A methionine on one of the target's helices sits at the heart of this binding site, ringed by nonpolar and aromatic side chains from the binder. The target is a UPF0033 domain-containing protein from Planctomycetota, possibly just one domain of it, and the binder is a nanobody. Every structure and outcome here is computed, so binding is predicted and never measured.

Target sequence: MSEKIKEIDLTGLKCPMPIVQLAKLMKQLDAGDEFTAFADDPAFCLDVEAWCNKTGHELLELQNDEKRLIAVIKKKEQ

Starting nanobody: QVQLQESGGGLVQAGGSLRLSCAASGQTFDIDFMGWFRQAPGKEREFVALIDFDDDEPYYADSVQGRFTISRDNAETTVYLQMNSLKPEDTAVYYCAAEGITKSSKYIVYLYWGQGTQVTVSS

Structure prediction before any mutation:
């Protein structure tokens, strides 16, 4: 039974590993799929925004709580 | 758990070469990336190179692109960093890193570090 991923926990990773992992995850997703990524590298905020802008994936939410960064991302259509 | 053992560090003149090795042992089945970071005195640990274990695709920091080559042994969980055209600014402790991933309904990524090996490049 295959399950569609909803979340990926990237805490503990340093630039560029969070973005490299997201790019790899995108190969396993269908267009329009949404998932939540957690990270704690301070660079992730800027890196994920830049990456979504470059690739065309939608950054639906980017929040910072006391412990981590939370990004909700939708794989681009097409 | 994964244990990482680096080797190959040392002192070399500018323009020279060194080859670092990192052997992983333990629960290595879930490792999907291995690579190298480095830390010079008074600086943050910075990315050097990674290799994707699924397709052997390498990734390099801009500062080492074209001079360093990451590779791995297909039969062993061992990665190598060939460092050519070394410069004094490459002086740092080089840390092996391994990234494992648990893939279920939630992907969990975890990172292991080696103890580090000193690379010193004299001018």
């Amino acid at each position: 039974m295959s399950e569609k991923i909803k979340e990926i926990d990237l805490t503990g990773l340093k630039c560029p590993m969070p973005i490299v992992q997201l790019a790899k995850l995108m190969k396993q997703l269908d267009a329009g799929d949404e998932f939540t990524a957690f990270a704690d590298d301070p660079a992730f905020c800027l890196d994920v925004e830049a990456w979504c802008n470059k690739t065309g994936h939608e950054l639906l939410e980017l929040q910072n709580d006391e412990k981590r960064l939370i990004a909700v991302i939708k794989k681009k259509e097409q | 758990q994964v244990q990482l053992q680096e080797s190959g560090g040392g002192l070399v003149q500018a323009g020279g070469s060194l080859r670092l090795s990192c052997a992983a042992s333990g629960q290595t089945f879930d490792i999907d990336f291995m690579g190298w970071f480095r830390q010079a005195p008074g600086k943050e640990r910075e990315f050097v190179a990674l290799i994707d274990f699924d397709d052997d695709e390498p990734y390099y920091a801009d500062s080492v692109q074209g001079r360093f080559t990451i590779s791995r042994d297909n039969a062993e969980t061992t990665v190598y960093l060939q460092m050519n055209s070394l410069k004094p600014e490459d002086t740092a402790v080089y840390y092996c890193a391994a990234e494992g991933i648990t893939k279920s309904s939630k992907y969990i990524v975890y990172l292991y570090w080696g103890q580090g090996t000193q690379v010193t490049v004299s001018s």

Numbering is sequential along each chain, with no antibody scheme. Mutations are always in the binder, and the residues they contact are the target's.

The methionine is the target's Met17, met by the binder's Phe37, Leu50, Glu99 and Leu111. Further along the helix, Gln21 and Lys24 face the binder's CDR1 and CDR2 loops. CDR3 runs beside a target strand, pairing backbones with Glu7 and Asp9.

The first trial changes aspartate 32 to phenylalanine and lysine 106 to arginine. Asp32, in CDR1, hydrogen-bonds to the target's Gln21, while Lys106, in CDR3, forms a salt bridge with Glu7. The predicted effect is strongly negative, and no reliable binding arrangement emerges. Phenylalanine cannot supply aspartate's hydrogen bond, which may be the cause.

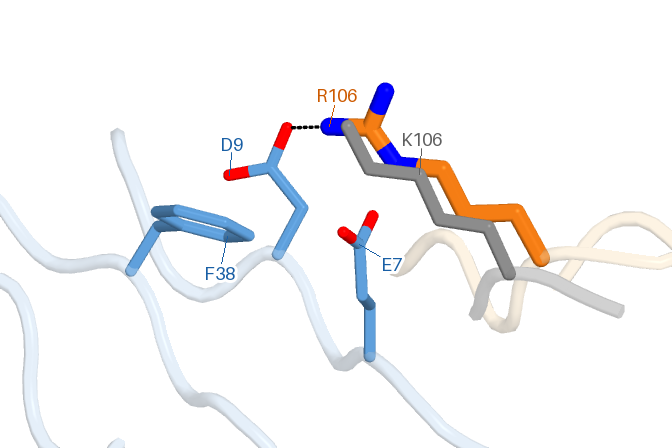
Lysine 106 to arginine near the target's Glu7, Asp9 and Phe38, with the old side chain gray, the new one orange and target residues blue. Here and below, any dashes link polar atoms that lie close in one sampled model; only those that persist from model to model count as bonds in the text.

The starting nanobody next takes aspartate 55 to glutamine and lysine 106 to tyrosine. Asp55, in CDR2, only grazes the target's Lys27, and Lys106 pairs with Glu7. This variant comes out far behind in the prediction, with its placement uncertain. Each mutation removes a charge facing an opposite one, so weaker electrostatic attraction is plausible.

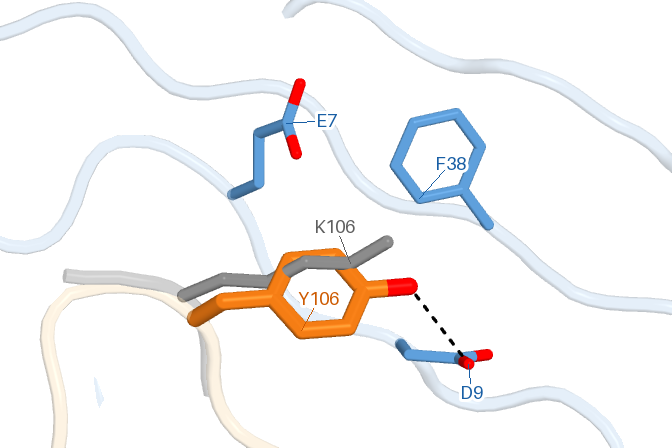
Lysine 106 to tyrosine, with the target's Glu7, Asp9 and Phe38.

Trial three combines aspartate 32 to glutamate with tyrosine 107 to lysine. Asp32 bonds to Gln21. Tyr107, in CDR3, rests against the target's Ile5, Ile8 and Leu25, hydrogen-bonds to Gln28 and takes part in the backbone pairing. The modelled interface deteriorates. Lys107 keeps the pairing and the isoleucines but loses Leu25 and Gln28, while Glu32 leaves Gln21 for Lys24. The missing hydrogen bonds may explain the decline.

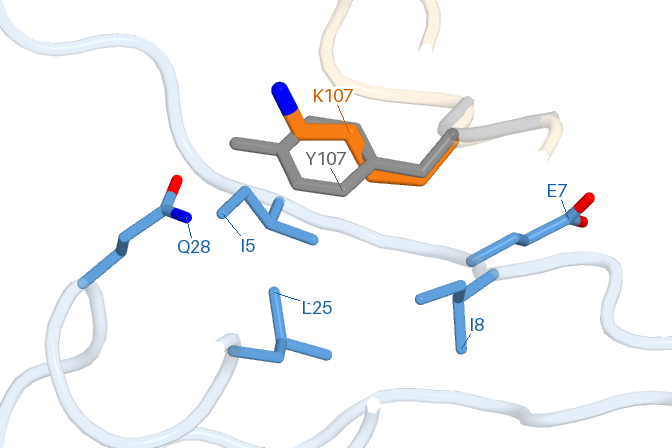
Tyrosine 107 to lysine beside the target's Ile5, Glu7, Ile8, Leu25 and Gln28.

Trial four stays within CDR3, with glutamate 99 to proline and isoleucine 101 to leucine. Glu99 touches the target's Leu13 and Met17 and hydrogen-bonds to Gln21, which Ile101 merely brushes. The predicted effect is sharply negative, leaving no dependable model of the complex. Proline cannot make that side-chain bond and may also distort the base of the loop.

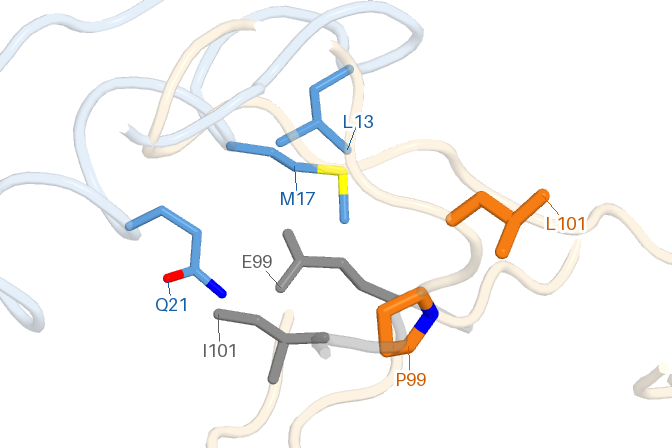
Glutamate 99 to proline and isoleucine 101 to leucine, overlaid on the earlier pose with the target's Leu13, Met17 and Gln21.

The fifth trial pairs phenylalanine 33 to valine with lysine 106 to arginine. Phe33, in CDR1, lies across the target's Val20, Gln21 and Lys24, and Lys106 bridges to Glu7. The modelled interface improves greatly, making this the best design so far, and both mutations carry forward.

Val33 touches only Lys24, while Arg106 forms salt bridges with both Glu7 and Asp9. The binder's Asp32 now reaches Lys24, Leu50 meets Pro16, and Ser105 pairs its backbone with Glu7. A smaller residue 33 may let the loops settle against the helix, and arginine's broad charged tip suits the acidic strand, though the credit cannot be divided. Arginine's presence here also points to Phe32 as the likelier problem in the first trial.

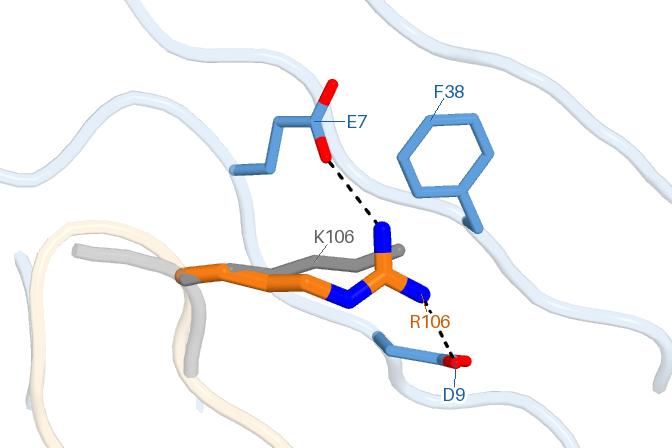
Lysine 106 to arginine, shown with the target's Glu7, Asp9 and Phe38.

On this new background come glutamate 99 to threonine and tyrosine 107 to arginine. Glu99 contacts Leu13, Met17 and Gln21, and Tyr107 spans the two isoleucines, Leu25 and Gln28. The variant comes out ahead in the prediction and becomes the best design so far, with both mutations kept.

Thr99 retains Met17 and the Gln21 hydrogen bond. Arg107 retains the isoleucines, the backbone pairing and the Gln28 bond that lysine lacked. Contacts with Leu13 and Leu25 drop away at these positions, as does the bridge from Arg106 to Asp9, so added contacts do not explain the gain. Perhaps a neutral residue 99 is easier to bury beside methionine.

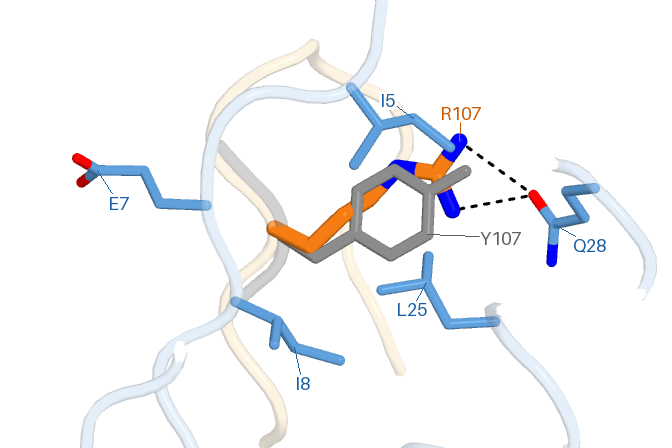
Tyrosine 107 to arginine among the target's Ile5, Glu7, Ile8, Leu25 and Gln28.

Trial seven makes aspartate 32 to asparagine and arginine 107 to tyrosine. Asp32 by now holds both the Gln21 hydrogen bond and a salt bridge with Lys24, while Arg107 contacts the strand and Gln28. The modelled interface deteriorates badly. Tyr107 reproduces arginine's contacts, but neutral Asn32 loses the salt bridge, and the binder's Ser105 loses its backbone bonds to Lys6 and Glu7. These losses probably outweigh the restored bridge between Arg106 and Asp9.

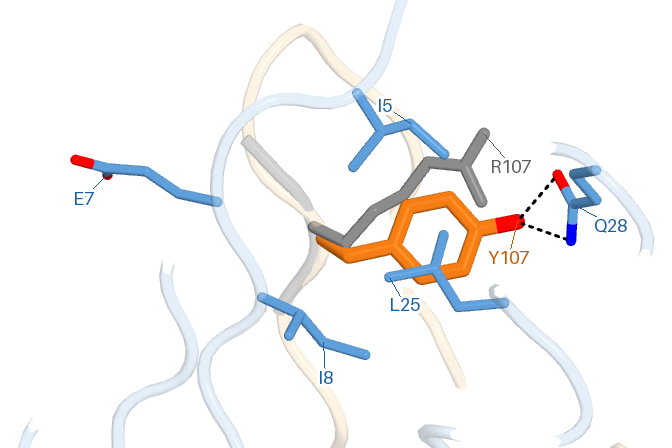
Arginine 107 to tyrosine, with the target's Ile5, Glu7, Ile8, Leu25 and Gln28.

Next are aspartate 32 to leucine and serine 105 to asparagine. Asp32 links Gln21 and Lys24; Ser105, in CDR3, touches the target's Glu3 and pairs with Lys6 and Glu7. The predicted effect is heavily negative. Asn105 preserves the pairing but leaves Glu3, and the binder's Leu111 slips off Met17. Leu32 still touches Lys24 but makes neither polar bond, which seems the larger cost.

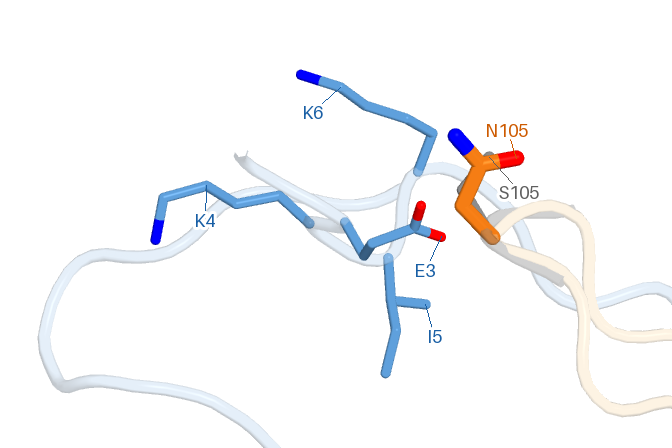
Serine 105 to asparagine beside the target's Glu3, Lys4, Ile5 and Lys6.

Trial nine introduces aspartate 32 to glutamine and valine 109 to serine. Asp32 has the same two partners, and Val109, in CDR3, nestles among the target's Ile8, Leu13 and Gln21 while bonding to the Asp9 backbone. The prediction puts the variant far behind. Gln32 keeps the hydrogen bond without the salt bridge. Ser109 adds bonds to the backbone of Asp9 and Thr11 but leaves Ile8 and Gln21, and the binder's Thr99 and Ser105 lose their hydrogen bonds. A hydroxyl appears a poor substitute for nonpolar bulk here.

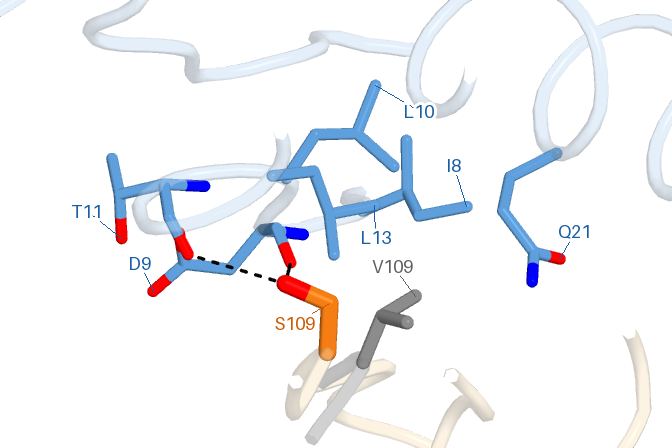
Valine 109 to serine with the target's Ile8, Asp9, Leu10, Thr11, Leu13 and Gln21.

The tenth trial brings aspartate 32 to isoleucine and aspartate 54 to glycine. Both aspartates, the latter in CDR2, form salt bridges with the target's Lys24. The predicted effect is severely negative, and the nanobody finds no convincing position. Stripping both negative charges from around one lysine is a likely reason.

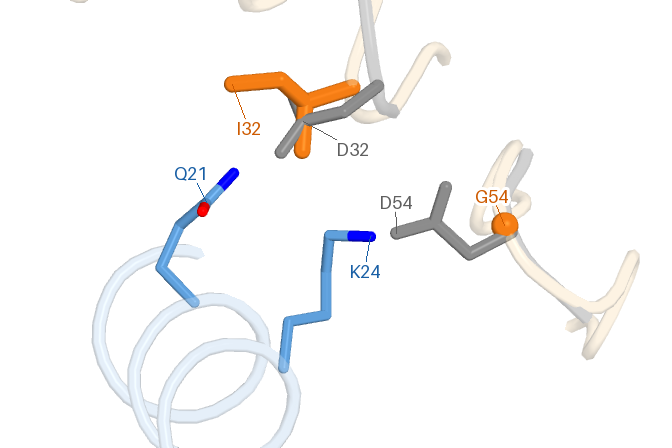
Aspartate 32 to isoleucine and aspartate 54 to glycine, overlaid on the earlier pose with the target's Gln21 and Lys24.

Trial eleven joins aspartate 32 to glutamine with alanine 97 to tryptophan. Asp32 engages Gln21 and Lys24, while Ala97, at the start of CDR3, just skims Met17. This pair lands far behind in the prediction, without a trustworthy docked structure. Since Gln32 still allowed one in trial nine, tryptophan may be crowding the space around the methionine.

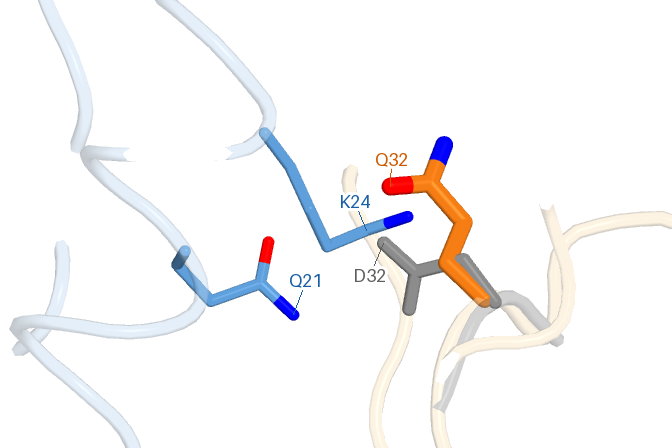
Aspartate 32 to glutamine, overlaid on the earlier pose with the target's Gln21 and Lys24.

Then come aspartate 52 to glutamate and arginine 107 to tryptophan. Asp52, in CDR2, also bridges to Lys24, and Arg107 lies along the isoleucines and bonds to Gln28. The modelled interface deteriorates steeply. The longer Glu52 switches its salt bridge to Lys27, and the binder's Leu50 trades Met17 for Val20. Trp107 reaches Leu25 but touches Gln28 without a hydrogen bond. Extra nonpolar contact apparently cannot offset the displaced polar bonds.

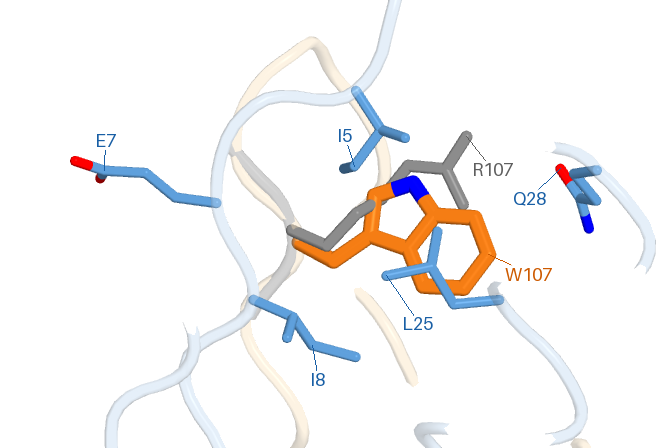
Arginine 107 to tryptophan near the target's Ile5, Glu7, Ile8, Leu25 and Gln28.

Trial thirteen tests aspartate 32 to glutamate and leucine 111 to valine. Asp32 bonds to Gln21 and Lys24, and Leu111, in CDR3, covers the target's Leu13 and Met17. The predicted effect is negative. Glu32 keeps the salt bridge but misses Gln21, Val111 only brushes Gly12, and the binder's Leu50 also leaves Met17. Side-chain length seems to matter, with one residue too long and the other too short.

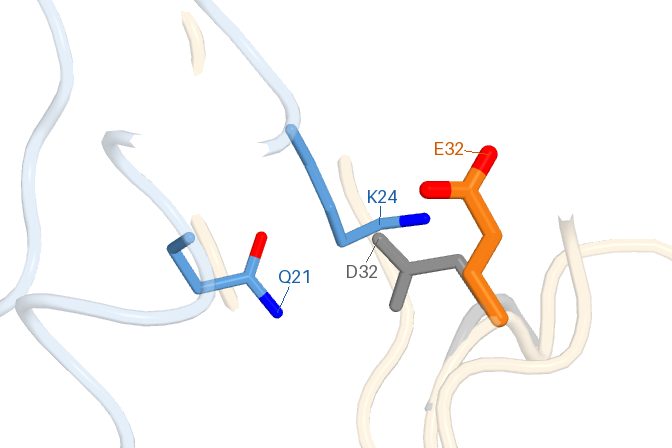
Aspartate 32 to glutamate facing the target's Gln21 and Lys24.

Trial fourteen makes tyrosine 59 to glutamine and serine 105 to glycine. Tyr59, in CDR2, leans on the target's Val20, while Ser105 touches Glu3 and pairs with Lys6 and Glu7. The modelled interface holds about level, and neither mutation is kept. Gln59 makes only glancing contact with Pro16 and Val20, and Leu50 loses Met17. Gly105 maintains the pairing and bonds to Glu3 through its backbone, suggesting that this position works mainly through its main chain.

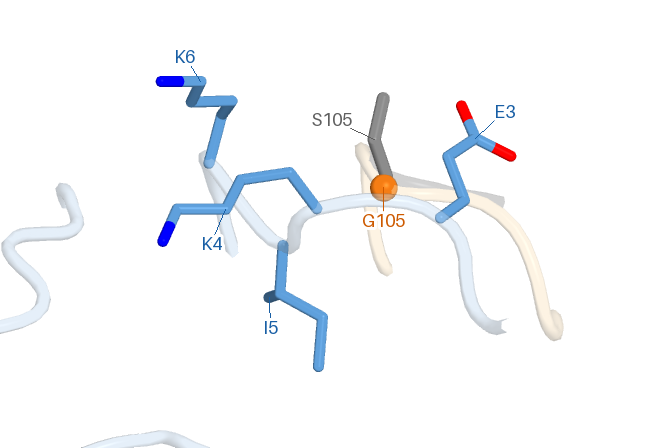
Serine 105 to glycine alongside the target's Glu3, Lys4, Ile5 and Lys6.

The following trial has threonine 99 to aspartate and valine 109 to leucine. Thr99 touches Met17 and bonds to Gln21; Val109 sits among Ile8, Leu13 and Gln21 and pairs with Asp9. The variant trails far behind in the prediction. Asp99 keeps the hydrogen bond but loses Met17, and Leu109 gains Leu10 while losing Ile8 and the backbone bond. A charge beside the nonpolar patch and a looser strand pairing could both contribute.

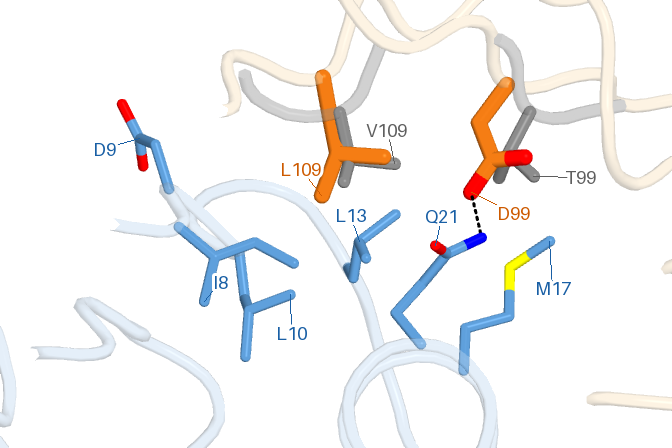
Valine 109 to leucine and threonine 99 to aspartate, with the target's Ile8, Asp9, Leu10, Leu13, Met17 and Gln21.

Trial sixteen combines valine 109 to phenylalanine with leucine 111 to alanine. Both original residues touch the target's Leu13, with Val109 also meeting Ile8 and Leu111 meeting Met17. The modelled interface deteriorates drastically. Phe109 keeps the Asp9 bond but exchanges Ile8 for Leu10, and Ala111 falls short of Met17. The binder's Ser105 and Arg106 also come away from the strand, so the ring may be displacing the loop while alanine leaves a gap.

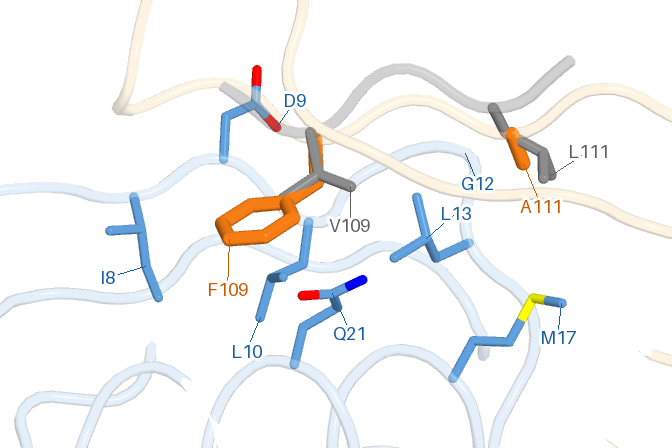
Valine 109 to phenylalanine and leucine 111 to alanine, with the target's Ile8, Asp9, Leu10, Gly12, Leu13, Met17 and Gln21.

The best design overall comes from trial six and carries Val33, Thr99, Arg106 and Arg107. It comes out far ahead of the start in the prediction, with a confidently modelled interface.

Final nanobody: QVQLQESGGGLVQAGGSLRLSCAASGQTFDIDVMGWFRQAPGKEREFVALIDFDDDEPYYADSVQGRFTISRDNAETTVYLQMNSLKPEDTAVYYCAATGITKSSRRIVYLYWGQGTQVTVSS

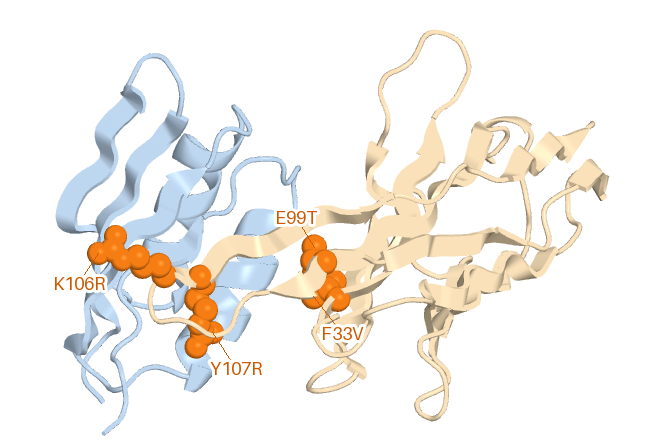
The whole final complex, with the target pale blue, the binder pale orange and the side chains that differ from the start as orange spheres.

Because mutations came in pairs, preferences at single positions remain inferences. Around the target's Leu13, Pro16 and Met17, the predictions favor nonpolar cover from the binder's Phe37, Phe47, Leu50 and Leu111, with a small, neutral hydrogen-bonding residue at 99 to meet Gln21. Facing Lys24, they favor aspartates at 32, 52 and 54 beside a compact residue at 33, with Asp55 pairing with Lys27. Asp32 stands out, since it bonds to both Gln21 and Lys24 and every variant that replaces it falls behind.

Along the target's strand, the predictions favor unbroken backbone pairing through binder positions 105, 107 and 109. That goes with a positive charge at 106 near Glu7, an arginine at 107 that lies over Ile5 and Ile8 and reaches Gln28, and a valine at 109 that fits against Ile8. Positions 59 and 105 appear more forgiving. The predictions argue against neutralizing or lengthening the aspartates around Lys24, putting bulk at 97 or proline or acid at 99, making 109 larger or polar, and shortening Leu111.